The target is a bacterial DUF305 domain-containing protein.

Target sequence: MNTRIAPILTLALAMSAIGSAQAQTAQTQPATDCSANALHAIVEQGNMMAADQKTSGDVDHDAMMMMAAHNKAASDLAEFEMRCGKSQKAKDAAKQAYDSNREQMTMLQKLLETGP

Starting binder: MTIKQKLKTEIKKFLRKNHDPAARRRFRIRLIRRVRREGKKNGVSPRETQQIVDYIKLVAMMAQ

Folding the sequences together gives this model.
């Protein structure tokens, strides 16, 4: 009844006008934080991202979005291990986990781009 | 190009030029507000609008 392609195209045109004026210069990079607090913060951020998802009411879409949030959290943990870990075996496993989770996020992005 | 493809392009363009987390968050919030406002104005269903908003969040999430 109210779903038209033309309204969506109008949104695309309006969006071209935003975001260009607020670029910032490079920042001083902080020292690598490999503390237990940094590890915990990654987990907490992932849980918050998944919990903050509003449902659209489409179970297929909603589940795929929640899966993507969990994949992101897992890839962040894997990245932390690759950066901070002391066991080469664990770092190698983390690399495989990172790649697998990022590949799945790419697949979910393509799925959600065309509609579930 | 679909609306989602145009959104992905514009989001990636902004994120490539701006690495400040606060600026990225402000850009995302403003973009989401625009999508919701235009969707309501143009009669786009709440479900479809939320799905477009979710897509914006996913593209931003993947760039981190």
């Amino acid at each position: 009844m109210n779903t038209r392609i033309a309204p969506i195209l109008t949104l695309a045109l309006a969006m071209s006008a935003i975001g260009s004026a607020q670029a910032q210069t490079a920042q001083t990079q902080p020292a690598t934080d490999c503390s237990a607090n940094a590890l915990h913060a990654i987990v907490e951020q992932g849980n918050m991202m998944a919990a903050d998802q509003k449902t659209s009411g489409d179970v297929d879409h909603d589940a795929m979005m929640m899966m993507a949030a969990h994949n992101k959290a897992a890839s962040d943990l894997a990245e932390f291990e690759m950066r901070c870990g002391k066991s080469q075996k664990a770092k190698d496993a983390a690399k495989q986990a990172y790649d697998s989770n990022r590949e799945q996020m790419t697949m979910l992005q393509k799925l959600l781009e065309t509609g579930p | 190009m679909t609306i989602k493809q145009k959104l992905k392009t514009e989001i990636k363009k902004f994120l490539r030029k701006n690495h400040d987390p606060a600026a990225r968050r402000r850009f995302r919030i403003r973009l989401i507000r625009r999508v919701r406002r235009e969707g309501k104005k143009n009669g786009v269903s709440p479900r479809e609008t939320q799905q477009i908003v979710d897509y914006i969040k996913l593209v931003a999430m993947m760039a981190q």

All structures and outcomes here come from computational predictions, and no affinity has been measured.

## Candidate 1

What happens when the starting binder receives Arg30Ala in helix 2 and Met62Pro in helix 3?

Result: Predicted affinity falls sharply. Arg30 has no consistent target contact, whereas Met62 rests against the target's Met105 and Thr106 and hydrogen-bonds through its backbone to Arg102. The candidate cannot be placed reliably on the target. Proline may distort the end of the helix, though neither edit is tested alone.

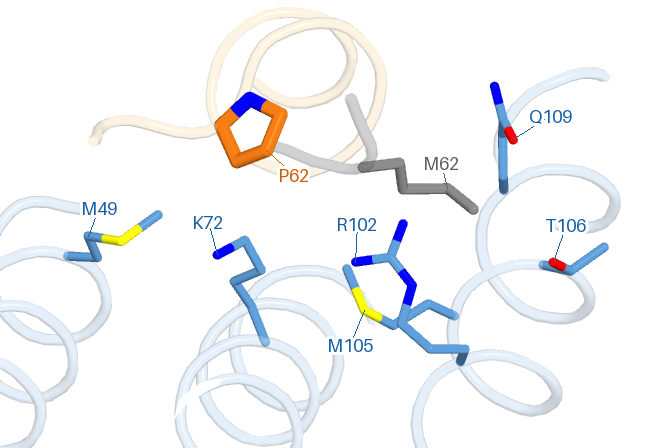
Met62Pro, overlaid on the earlier pose near target Arg102, Met105 and Thr106, with the old side chain gray, the new one orange and target residues blue. Only one of the repeated predictions is pictured each time, with dashes for its possible hydrogen bonds; the description keeps to bonds found in a majority of the models.

## Candidate 2

How do Arg47Tyr and Leu58Arg, both in helix 3, affect the starting design?

Result: The candidate is expected to be a much weaker binder. Arg47 normally hydrogen-bonds to the target's Gly57 backbone and touches Asp58, while Leu58 nestles against Met65, Gln109 and Leu112. Again, no dependable pose emerges. Forcing a charge into that largely nonpolar patch is a plausible cause, but losing Arg47 may also matter.

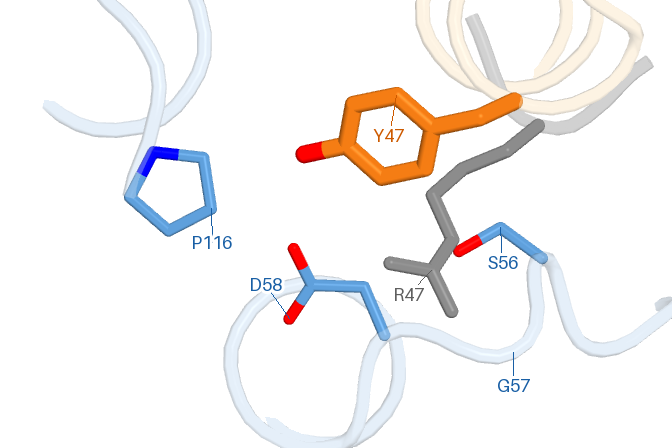
Arg47Tyr, overlaid on the earlier pose near target Ser56, Gly57 and Asp58.

## Candidate 3

What does Met62Arg do on its own?

Result: Predicted affinity falls. The arginine keeps contact with the target's Met105 and Thr106 and hydrogen-bonds to Thr106 and Gln109, but the backbone bond to Arg102 disappears as the pose shifts. It also brings a positive charge close to Arg102, and that repulsion may outweigh the new bonds.

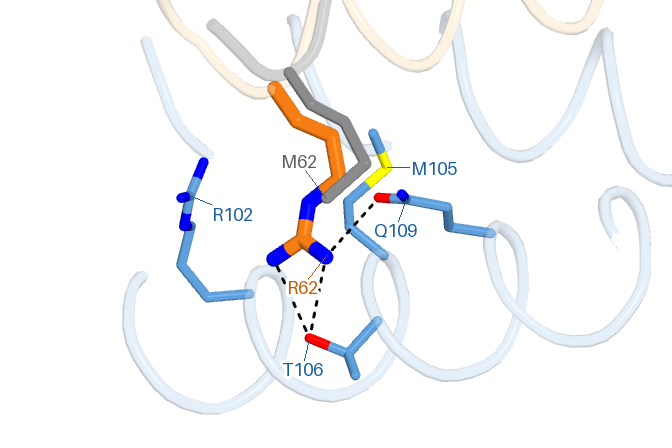
Met62Arg with target Arg102, Met105, Thr106 and Gln109.

## Candidate 4

How does Leu7Met, in helix 1, compare with the incumbent, which is still the starting design?

Result: Predicted affinity is essentially unchanged, so the edit is dropped. The pose moves, but neither side chain touches the target consistently, which probably makes this exchange of nonpolar residues easy to tolerate.

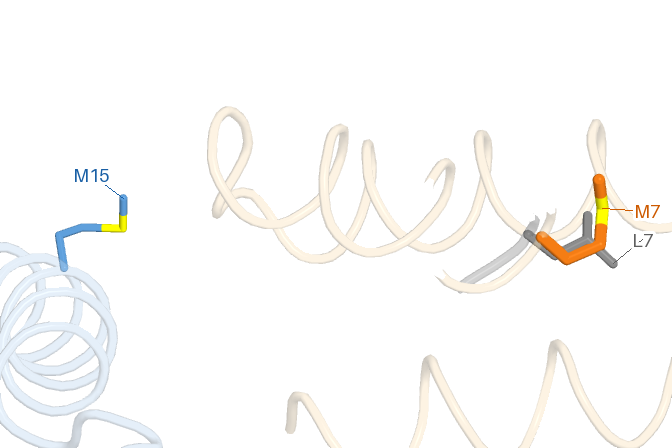
Leu7Met with target Met15.

## Candidate 5

What follows from Met61Gln, near the end of helix 3?

Result: A weaker binder is expected. Met61 lies against the target's Ala69, Lys72 and Met105. In a shifted pose, glutamine keeps Lys72 and reaches Met49 but leaves the other two. A polar amide probably suits this mostly hydrophobic surface less well.

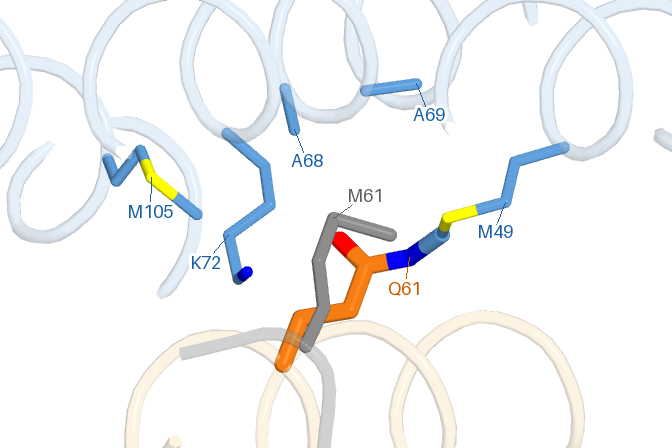
Met61Gln with target Met49, Ala69, Lys72 and Met105.

## Candidate 6

How does the binder fare with Gln51Lys and Met61Trp in helix 3?

Result: Predicted affinity rises, and this candidate becomes the incumbent. Lys51 replaces a hydrogen bond to the target's Asp58 with a salt bridge and stays against His61. Trp61 gives up target Met105 but spreads across Met49, Met65, Ala68, Ala69 and Lys72. As the pose adjusts, the binder's Asp54 gains a hydrogen bond to target Gln53. Both charge pairing and broader hydrophobic coverage could contribute, and their shares cannot be separated.

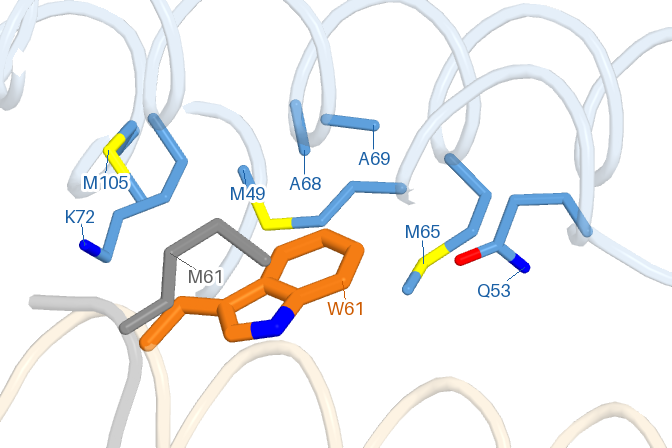
Met61Trp with target Met49, Met65, Ala68, Ala69 and Lys72.

## Candidate 7

What is the effect of Tyr55Leu and Trp61Phe in the new incumbent's helix 3?

Result: Predicted affinity drops steeply. Tyr55 leans on the target's Leu112 and Glu113 and hydrogen-bonds to the latter, whereas leucine only contacts Glu113. Phe61 loses target Met65 and Ala68 in a shifted pose, although it picks up Gln45 and a backbone hydrogen bond to Lys72. Both smaller side chains surrender nonpolar contact, so either could be responsible.

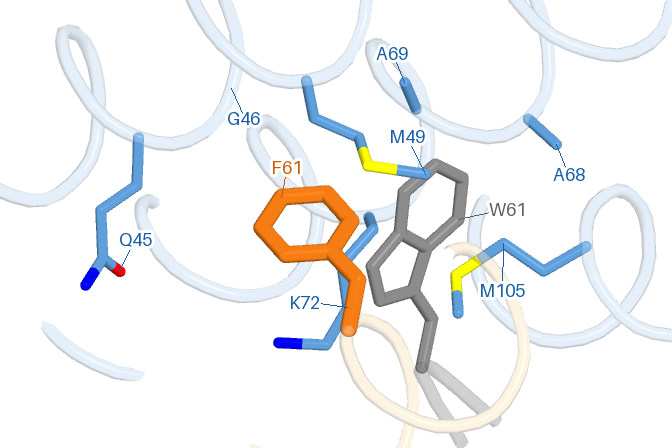
Trp61Phe with target Gln45, Met49, Ala68, Ala69 and Lys72.

## Candidate 8

What does Gln64Glu do at the binder's C-terminal tip?

Result: This candidate is expected to be a stronger binder and takes over as the incumbent. Gln64 already touches the target's Lys72. Glutamate keeps that contact and adds a salt bridge, with some movement of the pose. The two side chains are nearly the same size, so the complementary charge is the likely benefit.

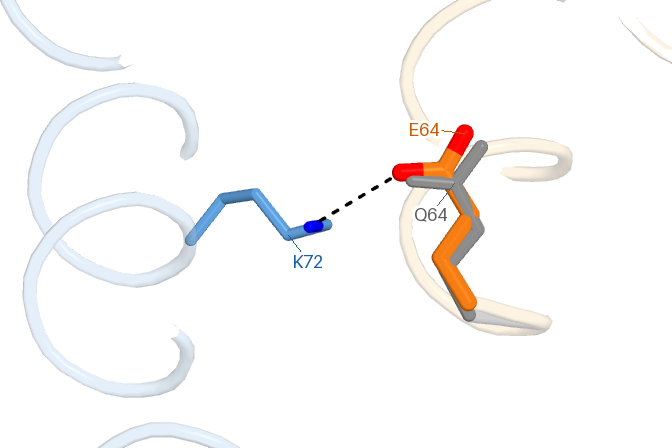
Gln64Glu with target Lys72.

## Candidate 9

How do Met62Val and Ala63Gly, at the end of helix 3, change the prediction?

Result: Predicted affinity rises, and both edits are carried forward. Val62 preserves the backbone hydrogen bond to the target's Arg102 and the contact with Met105, while exchanging Thr106 for Gln109. Position 63 only grazes Arg102, before and after. The binder's Leu58 gains contact with target Leu112, and its Lys57 trades a hydrogen bond to Gln53 for contact with Met65. The smaller residues may let the helix settle more snugly, but neither can be credited alone.

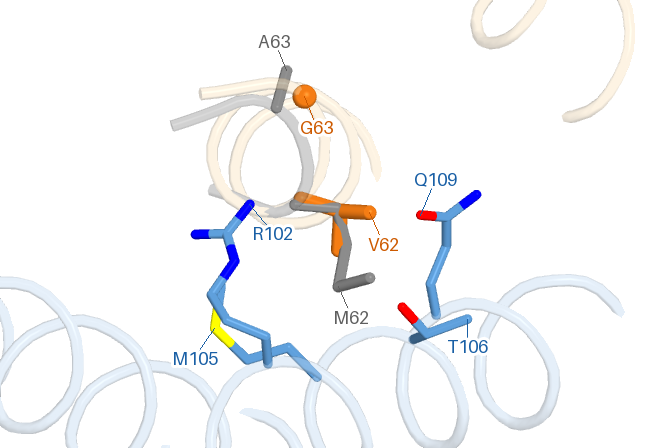
Met62Val and Ala63Gly, with the old binder overlaid on the new pose, near target Arg102, Met105, Thr106 and Gln109.

## Candidate 10

What comes of Ile3Val in helix 1 together with Tyr55Phe in helix 3?

Result: Predicted affinity holds about level, and the incumbent stays. Val3 keeps the target's Ile8 but loses Leu9. Phe55 cannot hydrogen-bond to target Glu113, yet it still covers Leu112 and Glu113 and adds Gln109. This suggests that the ring matters more than its hydroxyl.

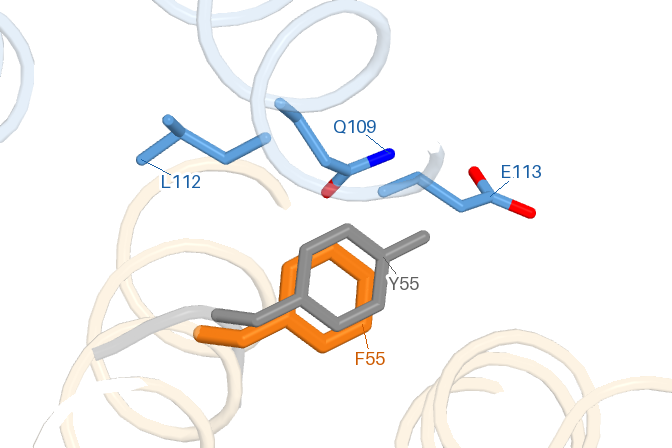
Tyr55Phe with target Gln109, Leu112 and Glu113.

## Candidate 11

How does the incumbent respond to Lys4Glu in helix 1 and Arg34His in helix 2?

Result: A far weaker binder is expected. Glu4 loses the lysine's hydrogen bond to the target's Leu112 backbone and sets a negative charge against Glu113. His34 contacts target Leu11 and Met15, where arginine only brushed Leu11 and Ala14. The charge reversal looks the likelier cause, although it is not isolated.

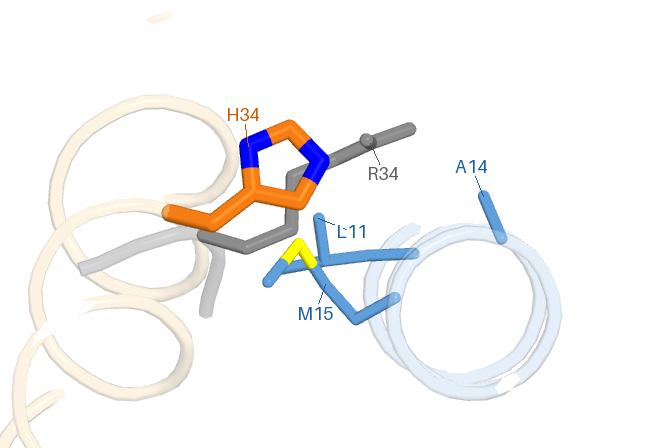
Arg34His with target Leu11, Ala14 and Met15.

## Candidate 12

What happens with Asp54Asn, in the middle of helix 3?

Result: Predicted affinity falls a long way. Asp54 hydrogen-bonds to the target's Gln53 and His61 and touches Met65, while sitting near the like-charged Asp62. Asparagine removes that repulsion and keeps the His61 bond, but bonds to the target's Lys54 backbone instead of Gln53. The pose shifts, and the binder's Tyr55 loses its bond to target Glu113. The carboxylate apparently holds the helix in a way the neutral amide cannot.

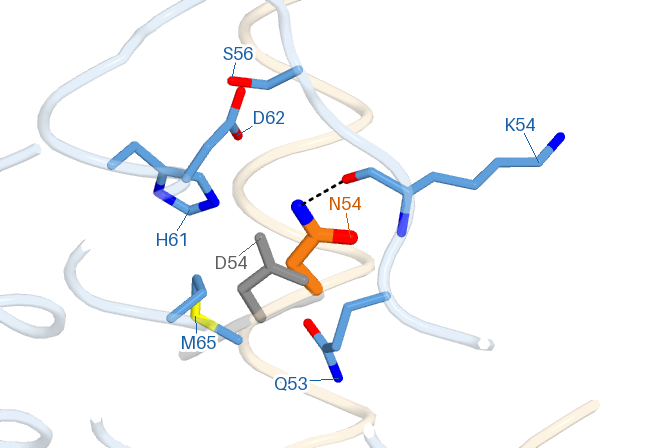
Asp54Asn with target Gln53, Lys54, His61, Asp62 and Met65.

## Candidate 13

Where do Ile3Ser in helix 1 and Tyr55Leu in helix 3 leave the design?

Result: It is expected to be a weaker binder. Ser3 loses isoleucine's contacts with the target's Ile8 and Leu9. Leu55 again touches only target Glu113, without the hydrogen bond or the Leu112 contact. Reduced hydrophobic contact at either site could explain the decline.

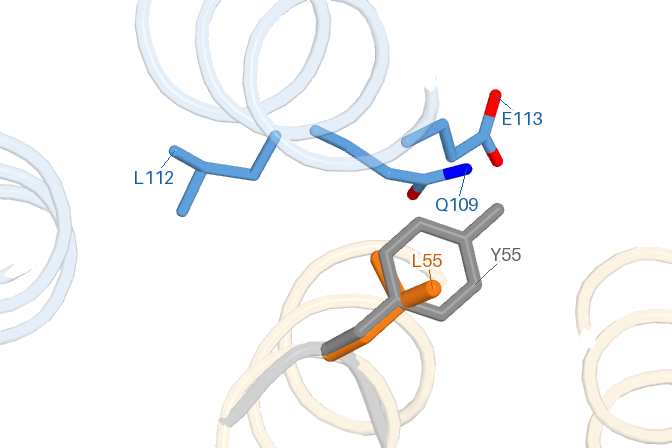
Tyr55Leu with target Gln109, Leu112 and Glu113.

## Candidate 14

What if Asp54Asn is paired with its helix 3 neighbor Tyr55Phe?

Result: Predicted affinity is much lower. Asn54 again exchanges the target's Gln53 for its Lys54 backbone, and Phe55 stays on Leu112 and Glu113 without a hydrogen bond. In the shifted pose, the binder's Leu58 leaves target Leu108 and Gln109. Since Asp54Asn alone causes a large drop, it is probably the main cause here.

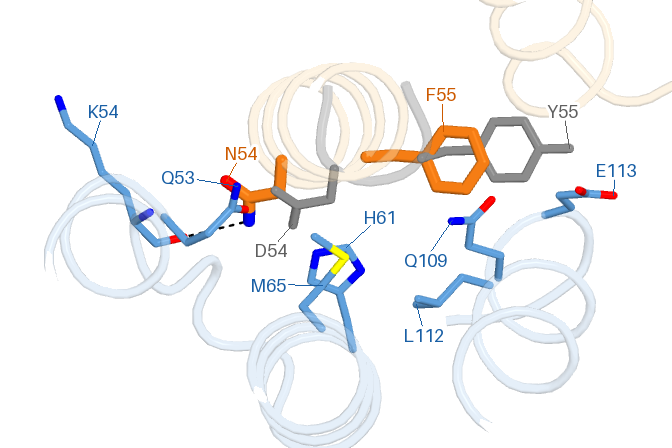
Asp54Asn and Tyr55Phe with target Gln53, Lys54, His61, Leu112 and Glu113.

## Candidate 15

What is the outcome of Leu7Ile in helix 1 with Asp54Ala in helix 3?

Result: The candidate is expected to be a much weaker binder. Position 7 loses only a faint contact with the target's Ala12. Ala54 cannot form aspartate's hydrogen bonds and scarcely reaches target Gln53, His61 and Met65. The pose moves, and the binder's Leu58 loses target Leu112. This again points to the aspartate as an anchor.

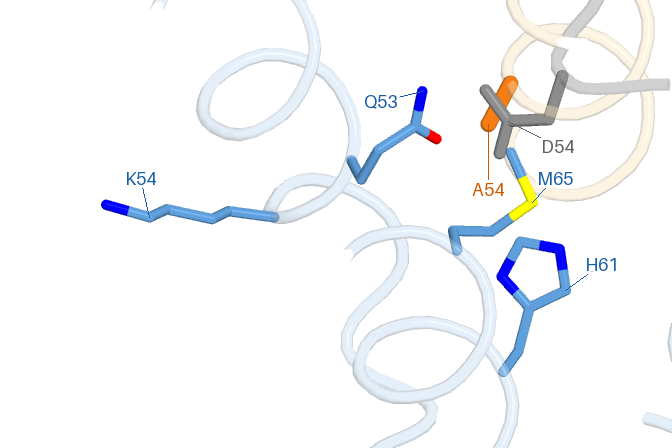
Asp54Ala with target Gln53, His61 and Met65.

## Candidate 16

How does Leu7Ile fare alongside Glu38Ala in helix 2?

Result: Predicted affinity hardly moves, and neither edit is kept. Ile7 now touches the target's Met15 rather than skimming Ala12, and Ala38 retains glutamate's contact with Leu11. Both positions seem permissive, which supports Asp54Ala as the cause of the previous drop.

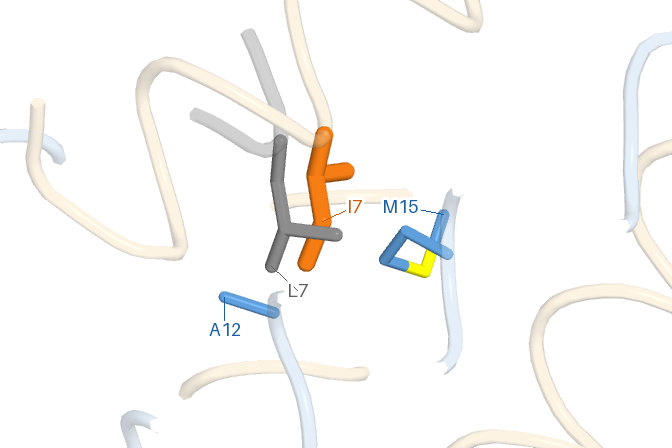
Leu7Ile with target Ala12 and Met15.

## Candidate 17

What do Arg30Gln in helix 2 and Tyr55Lys in helix 3 bring?

Result: Predicted affinity falls heavily. Position 30 loses only a glancing contact with the target's Ile18. Lys55 forms no salt bridge with target Glu113 and hardly meets Leu112, from which the binder's Lys4 and Leu58 also disengage. Loss of the aromatic ring is the more plausible cause, though the edits are not separated.

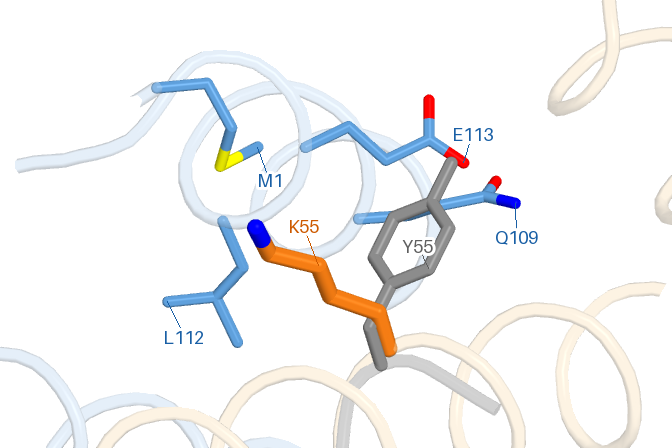
Tyr55Lys with target Gln109, Leu112 and Glu113.

## The final design

Candidate 9 is the best overall, carrying Gln51Lys, Met61Trp, Met62Val, Ala63Gly and Gln64Glu. Its interface is modelled with confidence, and it is expected to be a much stronger binder than the starting design.

Final binder: MTIKQKLKTEIKKFLRKNHDPAARRRFRIRLIRRVRREGKKNGVSPRETQKIVDYIKLVAWVGE

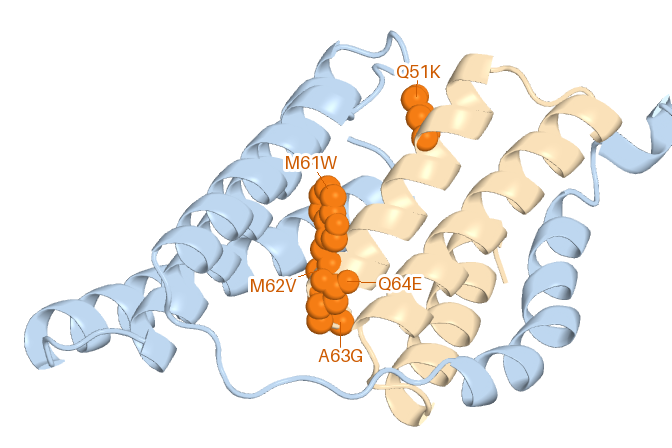
The final complex, with the target pale blue, the binder pale orange and the side chains that differ from the start as orange spheres.

## What the predictions favor

Helix 3 carries most of the interface. The predictions favor aspartate at binder position 54, bonding to target Gln53 and His61, and an aromatic ring at 55 against Leu112 and Glu113. They favor hydrophobic side chains further along: leucine at 58 against target Met65, Leu108 and Leu112, tryptophan at 61 across Met49, Met65, Ala68 and Ala69, and valine at 62 by Met105, followed by glycine.

Complementary charges flank this core, with binder Glu64 facing target Lys72, and binder Lys51 facing Asp58. In helix 1, Lys4 and Lys8 sit by target Glu113, and a nonpolar residue at 3 meets Ile8. Binder positions 7 and 38 tolerate the substitutions tried.

The clearest edits to avoid, each tested alone, are Asp54Asn, Met61Gln and Met62Arg. Paired edits also argue, less directly, against glutamate at 4, alanine at 54, leucine or lysine at 55, arginine at 58 and proline at 62.